Researcher: The target is acylphosphatase from Methylocella silvestris.

Target sequence: MAEKEAVEATVTGNDQQVGFRAMVMKQAIAYNLAGSARNDANEIVHFTLQGDKHRIDSALATLQEGTKRSSDIKIATTSAAIDPGLNAFTIVDWTSSSRNITNTYNLVFELRADDTAISPTDAKAAWHQILEKTLNADDLKKLQPND

Starting binder: SRRRRRLEFLDRFFEILEERLGNKTIIFVLVFTLIQTIKRARGRPPFTPEEYEELRRKLFGGSVEEQREYLRRFFRDNPEMAEAVVRFLRSILQ

Predicted starting complex, target first:
């Protein structure tokens, strides 16, 4: 089994906390990385990534390149301990505000067992996983064709 | 018509996503990734970083309802993309 690493990161500046957590999620899904992302006080985002070192480095490089256009956002990373049982990426306390009702829950994206990397432009498996976790049977019934 | 049925399917699909996810940012990420996947499959160039930022501003510049209306217009004005997206979604929702 390939050796895994983990990093812990803090994001500061005038970022959109919800937007930054989603950017980390995109990288984690694409590179099959475990970890978490959460909003902390004062518009700080905290995230972790665990998995293949080269994939972590690529994900961080992409996130850092994206922040250069927003000049006020800084990402600080440190090494973190491996959690051997961790097999998912989680956005912690995702808040839904549909119809003036607020719901808070974790969005969990289980790692793919075959440990594949998916480019952001070829994300069929990621879409399938997200839709499977998000839609219920009544939702699927509403999407059936009227044949 | 088939075109009208495709637009109704997409509208219903995005309405359900909004109900379950309730957040413009994650819906944007999903829709953007879907469109990029379809563009790649059709041999079209990906969004440039500038196009990505402009799209982000337009999709998140207002309410969820304004985001939905933007998506309706986009697919109405791009019927071949609507067809491709519907086929993709049906292939994974079976």
């Amino acid at each position: 089994m390939a050796e895994k690493e983990a990093v812990e990161a803090t994001v500061t500046g005038n970022d959109q906390q919800v937007g930054f957590r989603a950017m980390v999620m995109k990288q984690a899904i694409a590179y099959n990385l475990a970890g978490s992302a959460r909003n902390d006080a004062n518009e700080i985002v905290h995230f972790t990534l665990q998995g293949d070192k080269h994939r972590i480095d690529s994900a961080l490089a992409t996130l850092q390149e994206g922040t250069k256009r927003s000049s006020d956002i800084k990402i600080a990373t440190t090494s973190a301990a491996i959690d051997p049982g961790l097999n998912a990426f989680t956005i912690v306390d995702w808040t839904s505000s549909s119809r003036n009702i607020t719901n808070t829950y974790n969005l969990v994206f289980e790692l793919r067992a075959d440990d594949t990397a998916i480019s952001p432009t070829d994300a069929k498996a990621a879409w399938h996983q997200i839709l499977e976790k998000t839609l219920n049977a009544d939702d699927l019934k509403k999407l059936q064709p009227n044949d | 018509s088939r075109r009208r049925r495709r637009l109704e399917f997409l509208d219903r699909f995005f309405e359900i996503l909004e109900e379950r996810l309730g957040n413009k940012t994650i819906i944007f990420v999903l829709v953007f990734t879907l469109i990029q996947t379809i563009k790649r499959a059709r041999g079209r160039p990906p969004f440039t970083p500038e196009e990505y930022e402009e799209l982000r501003r337009k999709l998140f510049g207002g309410s969820v309802e304004e985001q939905r209306e933007y998506l309706r217009r986009f697919f109405r004005d791009n019927p071949e993309m609507a067809e491709a997206v519907v086929r993709f979604l049906r292939s994974i929702l079976q």

Every structure and binding effect here is computed, not measured.

Binder I92, in helix 5, rests against target K124, W127, H128 and L131. Is the I92->L variant predicted to hold on more tightly?

Modeller: Seemingly not; its grip loosens. No reliable bound arrangement emerges. Leucine is just as hydrophobic but branches differently, so shape may matter here.

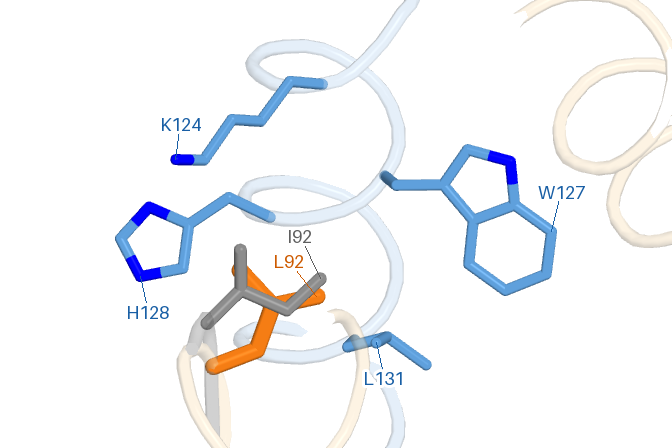
I92->L overlaid on the earlier pose near target W127 and L131, with the old side chain gray, the new one orange and target residues blue. In every panel, a dashed line is a polar contact in that particular model; the text follows the consensus of the predictions, so the two can differ.

Researcher: At that same position, does I92->R reduce predicted affinity?

Modeller: Yes, it reduces it, and the placement is again uncertain. Arginine probably suits this largely hydrophobic patch poorly, especially beside the target's positive K124.

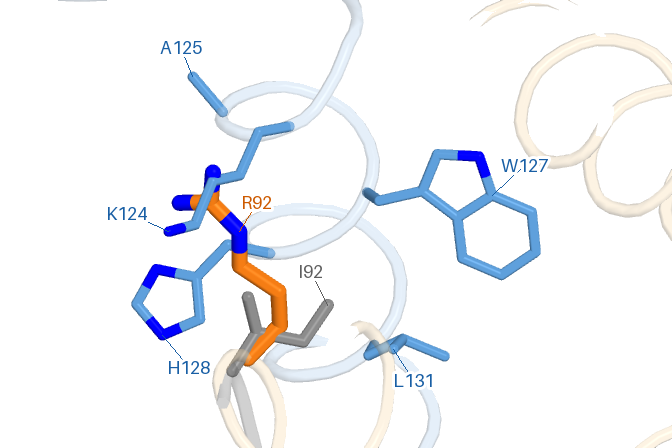
I92->R overlaid on the earlier pose near target K124, W127 and H128.

Researcher: Binder L21 touches target T134, while T33 only grazes target W127. Do L21->I, T33->D and I92->L together make a better binder in the model?

Modeller: Yes, they do, and this becomes the current lead. I21 adds packing and a backbone hydrogen bond with target W94. D33 hydrogen-bonds to target W127 and meets F109, while L92 keeps isoleucine's partners. Since I92->L hurt alone, the gain probably comes from the other edits or the combination.

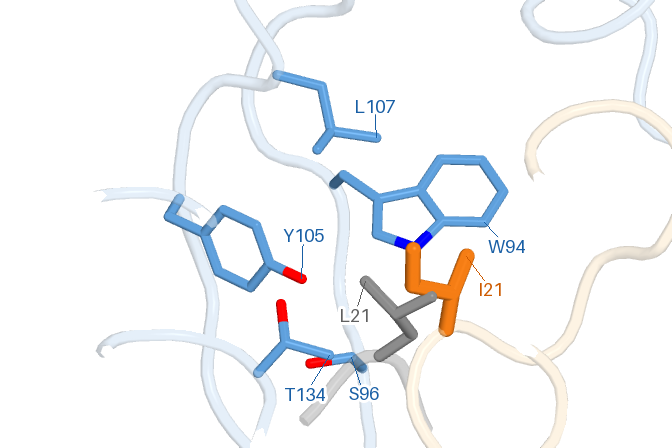
L21->I beside target W94 and T134.

Researcher: Binder L17 skims target L131, T134 and L135, I21 meets target W94 and T134, and F60 lies against target K26, with a backbone hydrogen bond. Consider L17->V, I21->Y and F60->I. Do they raise, lower or preserve predicted binding?

Modeller: They lower it sharply, leaving no dependable pose. Valine may be too short or tyrosine too bulky, but the effects can't be separated.

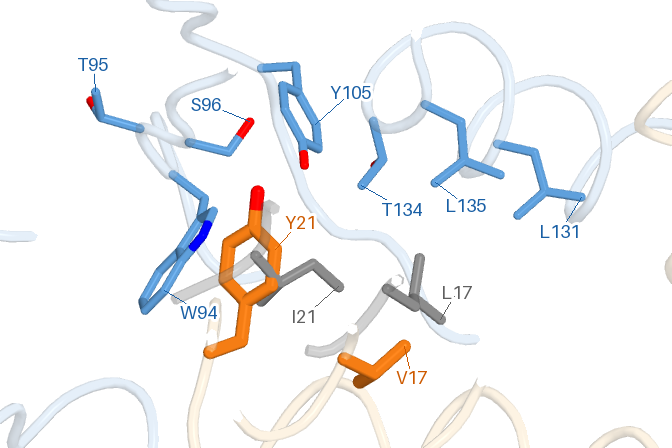
I21->Y and L17->V overlaid on the earlier pose near target W94, L131 and T134.

Researcher: Binder L30 contacts target F109 and W127, and L92 sits on the patch around W127 and L131. If the binder carried L30->I and L92->Y, would its predicted binding get stronger?

Modeller: No, it would weaken greatly, with no convincing complex. Both positions border target W127, where different branching or a large ring could spoil the fit.

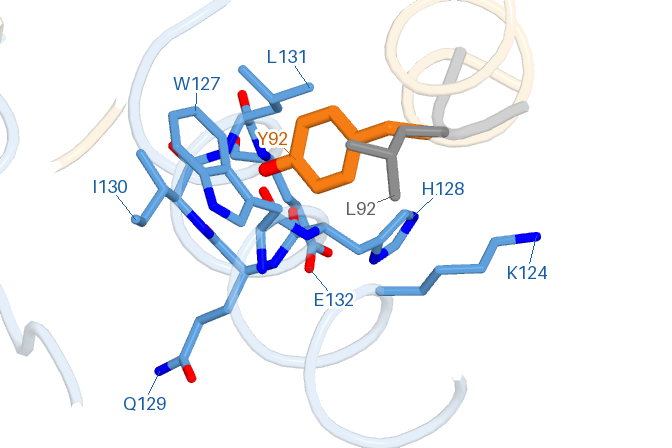
L92->Y overlaid on the earlier pose near target W127, H128 and L131.

Researcher: Binder L17 hardly reaches the target, while V29 in helix 2 touches target M25, K26 and I29. Would a variant with L17->M and V29->A be expected to bind less well than the current lead?

Modeller: No, better, so both edits stay. M17 settles against target L131, T134 and L135, and A29 meets target M25 and F109. Methionine's reach may fill a hydrophobic gap, and alanine may let helix 2 sit closer.

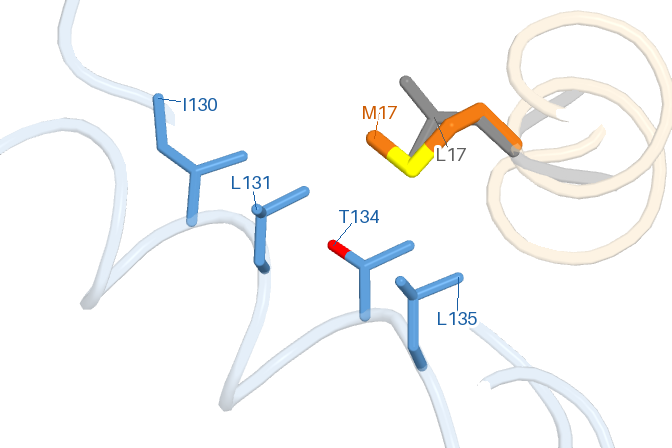
L17->M beside target L131, T134 and L135.

Researcher: Binder N23, in a loop, leans on target W94. Is the N23->H variant predicted to hold on more tightly?

Modeller: Seemingly not; its grip loosens. Histidine keeps target W94 and adds A22, so the contacts don't explain the loss.

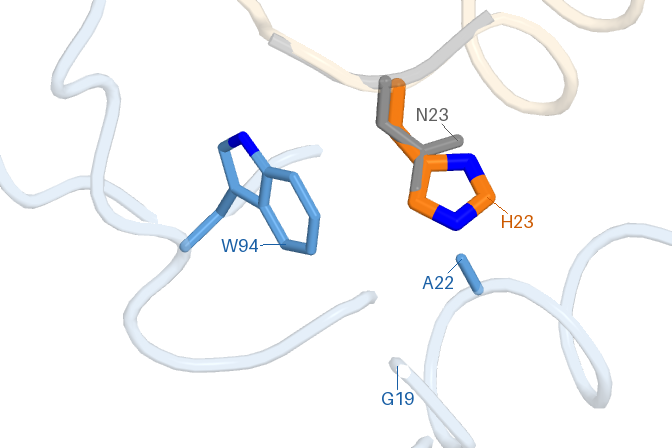
N23->H beside target A22 and W94.

Researcher: Binder L30 lies against target F109 and W127, R56 touches target A30, and R90 hydrogen-bonds to the backbone of target L143. Do L30->H, R56->E and R90->E reduce predicted affinity?

Modeller: Yes, greatly, and the model finds no clear docking position. A polar ring among hydrophobic neighbours could be responsible, as could either charge reversal.

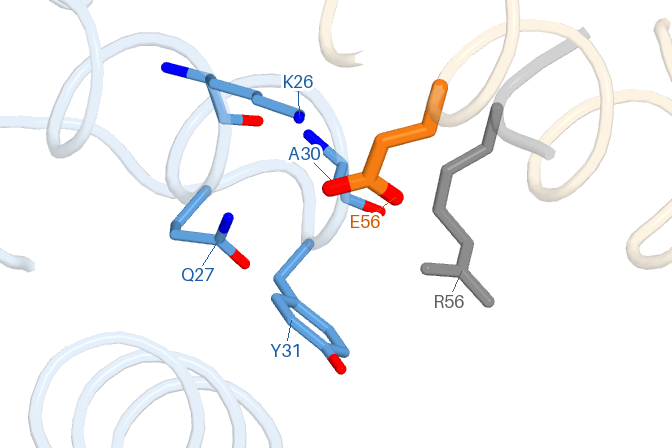
R56->E overlaid on the earlier pose near target K26 and A30.

Researcher: Binder R20, in helix 1, forms a salt bridge with target D139, touches T134 and shares a backbone hydrogen bond with S97. Does R20->Q make a better binder in the model?

Modeller: No, a far worse one, without a trustworthy pose. Glutamine is shorter and neutral, so losing the charge pairing with target D139 is a likely cause.

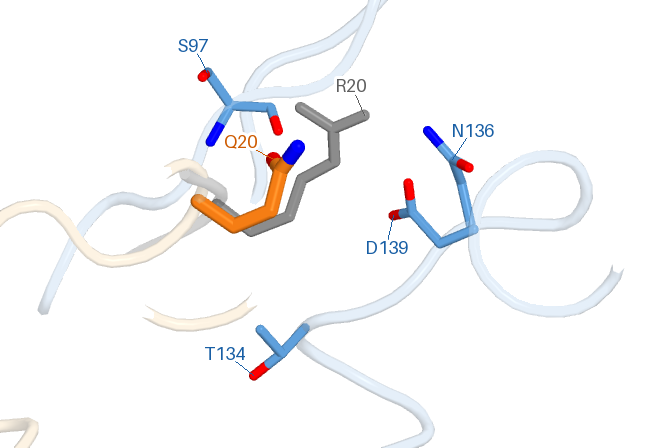
R20->Q overlaid on the earlier pose near target T134 and D139.

Researcher: Besides binder R20 on target D139, there is F47, a loop residue with no lasting target contact, and L93, which touches target L143. Consider R20->K, F47->G and L93->V. Do they raise, lower or preserve predicted binding?

Modeller: They lower it. Yet K20 keeps the salt bridge, and V93 meets target L140 and L143, with a backbone hydrogen bond to Q144. Binder I26 loses target I91, among other shifts. Lysine may replace arginine imperfectly, or glycine may loosen the loop.

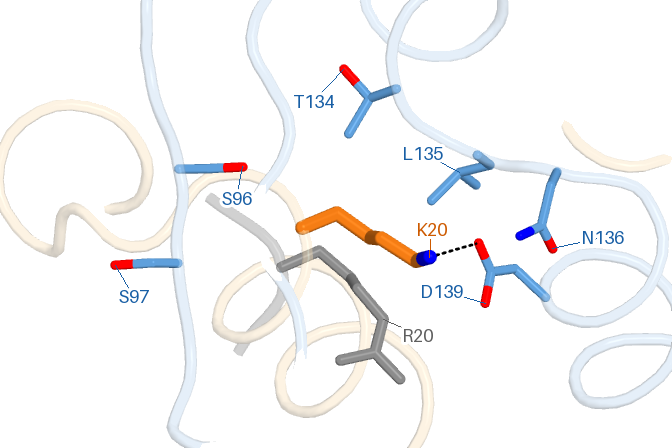
R20->K beside target T134, L135 and D139.

Researcher: Binder M17 covers target L131, T134 and L135, I26 nestles among target A22, M25, I91, W94 and L107, and A41 brushes target I118, P120 and A123. With M17->R, I26->Y and A41->S, would predicted binding get stronger?

Modeller: No, it would weaken greatly, and the binder's position becomes unclear. Plausibly, arginine brings charge into a hydrophobic site, or tyrosine overfills the pocket.

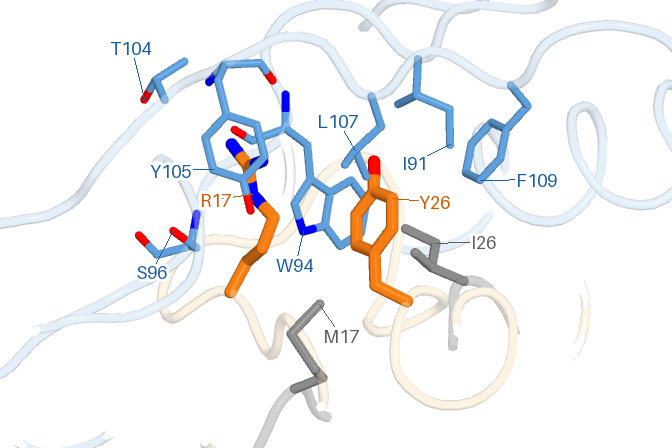
I26->Y and M17->R overlaid on the earlier pose near target I91, W94 and L107.

Researcher: Binder R20 pairs with target D139, Q36 just reaches target E110 and R112, and L92 lies by target W127. Would a variant with R20->M, Q36->E and L92->I be expected to bind less well than the current lead?

Modeller: Yes, much less well, with no credible pose. Methionine cannot form the salt bridge, which fits the glutamine result, though the other edits may contribute.

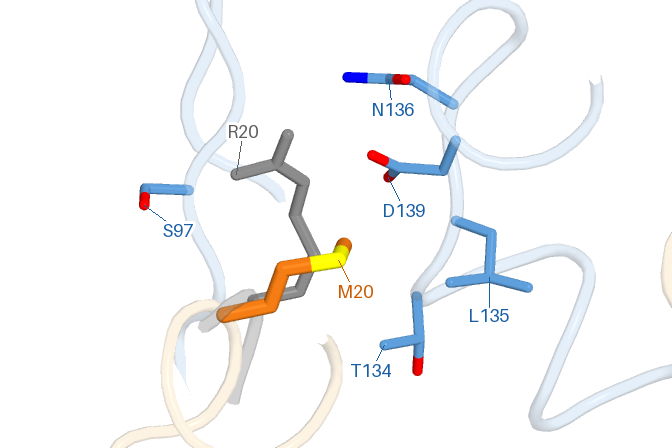
R20->M overlaid on the earlier pose near target T134 and D139.

Researcher: Binder Q36 makes little contact. R40 meets target I118 and F60 meets target K26, each by packing and a backbone hydrogen bond. Is a variant with Q36->R, R40->L and F60->L predicted to hold on more tightly?

Modeller: Seemingly yes, and it becomes the current lead. R36 forms a salt bridge with target D115, L40 rests on target D115 and I118, and L60 on target K26 and A30. The charge pair and hydrophobic packing may both help, though no edit is isolated.

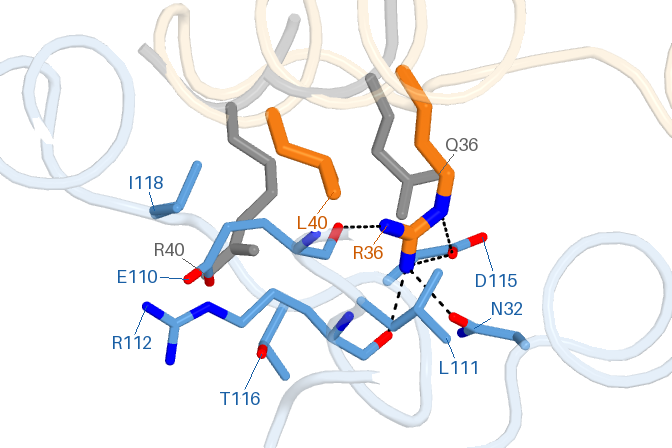
R40->L and Q36->R beside target D115 and I118.

Researcher: Binder I26 now touches target W94 and L107, A41 is still marginal near target P120, and L93 meets target L143 and hydrogen-bonds through the backbone with Q144. Do I26->V, A41->V and L93->M reduce predicted affinity?

Modeller: Yes, they reduce it. V26 contacts target A22, M25 and W94 but not L107, V41 stays marginal, and M93 spreads over target L131, L140 and L143 without the hydrogen bond. Binder M17 also loses target L131, so the new packing may come at the expense of existing contacts.

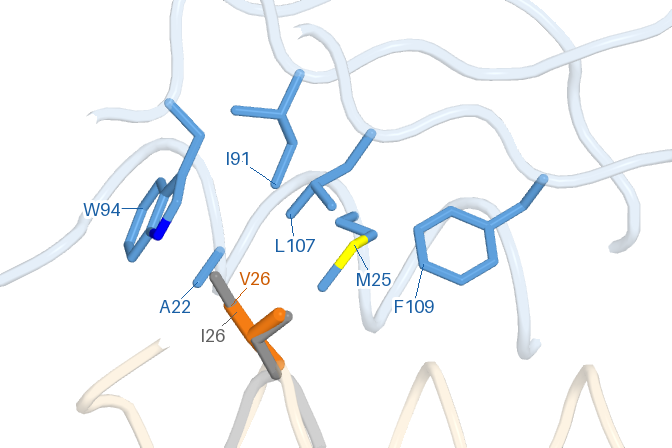
I26->V beside target M25, W94 and L107.

Researcher: Binder R20 and R36 form salt bridges with target D139 and D115 respectively, and loop residue G22 skims target S97. Do R20->N, G22->H and R36->W make a better binder in the model?

Modeller: No, a far worse one, with no well-defined complex. Removing both positive charges is a plausible cause, and the loop may also need glycine's flexibility.

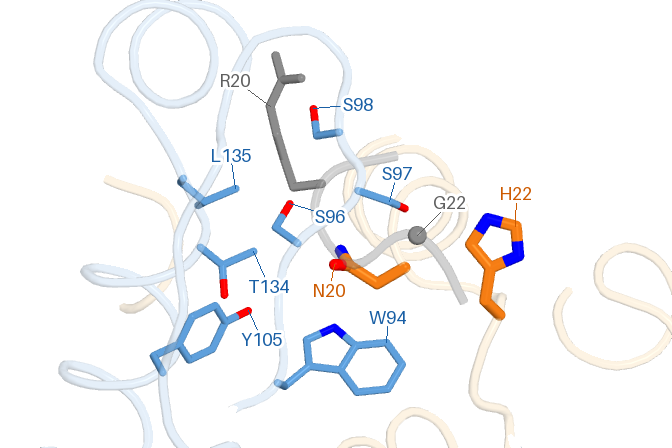
R20->N and G22->H overlaid on the earlier pose near target S96, S97 and T134.

Researcher: Binder F32, in helix 2, only brushes target I29. Consider F32->Y. Does it raise, lower or preserve predicted binding?

Modeller: It raises it, so the edit is kept. Y32 has no consistent target contact, so any benefit is probably indirect. Binder E19 gains a backbone hydrogen bond to target S96, and T25 and F28 meet target A22 and K26 respectively, although other contacts disappear.

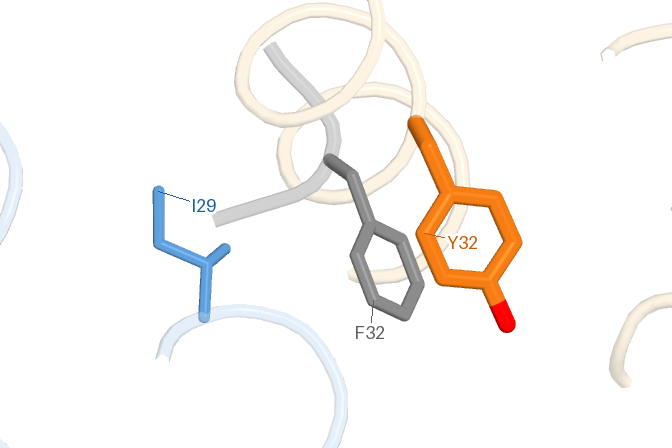
F32->Y near target I29.

Researcher: Binder R12 lies against target K142 and L143, hydrogen-bonding to the K142 backbone, and N23 touches target W94. With R12->I and N23->H, would predicted binding get stronger?

Modeller: No, it would weaken greatly. I12 retains only target L143, while H23 still meets W94. N23->H was already unfavorable alone, and the missing hydrogen bond may add to the cost.

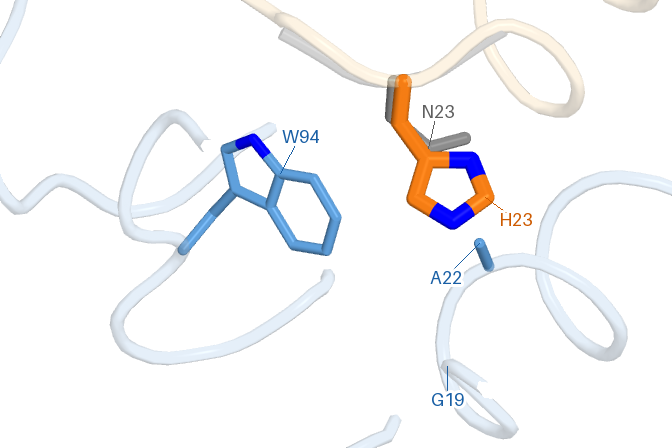
N23->H beside target A22 and W94.

Researcher: Binder I26 contacts target A22 and W94, T37 hydrogen-bonds to target R112 and touches A123, and A41 grazes target P120. Would a variant with I26->V, T37->S and A41->V be expected to bind less well than the current lead?

Modeller: Yes, less well. V26 adds target M25, but S37 loses the hydrogen bond and V41 finds no stable partner. Threonine's methyl group may help position its hydroxyl, though both valines also appeared in an earlier weaker design.

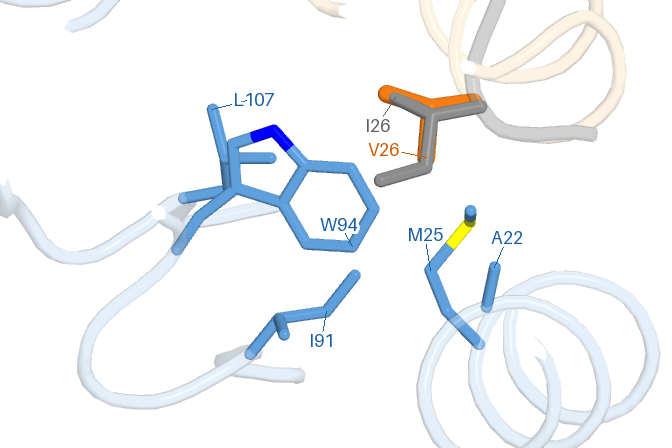
I26->V beside target A22, M25 and W94.

Researcher: Which design is best overall, and what does this target want?

Modeller: The best carries L17->M, L21->I, V29->A, F32->Y, T33->D, Q36->R, R40->L, F60->L and I92->L. It is predicted to bind far better than the start, with a confidently modelled interface.

Its sequence: SRRRRRLEFLDRFFEIMEERIGNKTIIFALVYDLIRTIKLARGRPPFTPEEYEELRRKLLGGSVEEQREYLRRFFRDNPEMAEAVVRFLRSLLQ

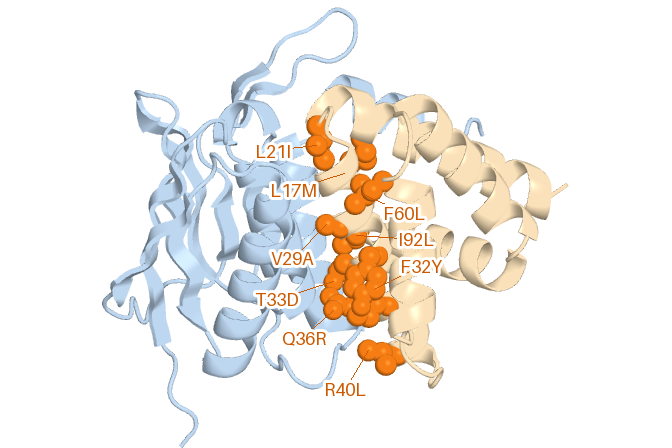
The whole final complex, with the target pale blue, the binder pale orange and side chains that differ from the start as orange spheres.

Modeller: The predictions favor hydrophobic coverage of target W127, L131 and L143, supplied by binder F9, F13, I16, M17, L30, L34, F88, L92 and L93. They also favor medium-sized aliphatic side chains at binder 21, 26 and 40, facing target T134, W94 and I118 respectively.

Among polar residues, the clearest preference is binder R20 opposite target D139. Binder R12 bonds to the target K142 backbone, D33 pairs with target R112 and W127, and T37 bonds to R112. Binder R36 now hydrogen-bonds to the backbone of target I29 and A30, so its earlier salt bridge may be dispensable. Tyrosine is favored at binder 32, apparently indirectly.

The predictions argue against a neutral residue at binder 20, histidine at 23 and arginine at 92. Less certainly, because those edits came in groups, they also disfavor tyrosine at 21, 26 or 92, and charged or polar residues at 17 or 30.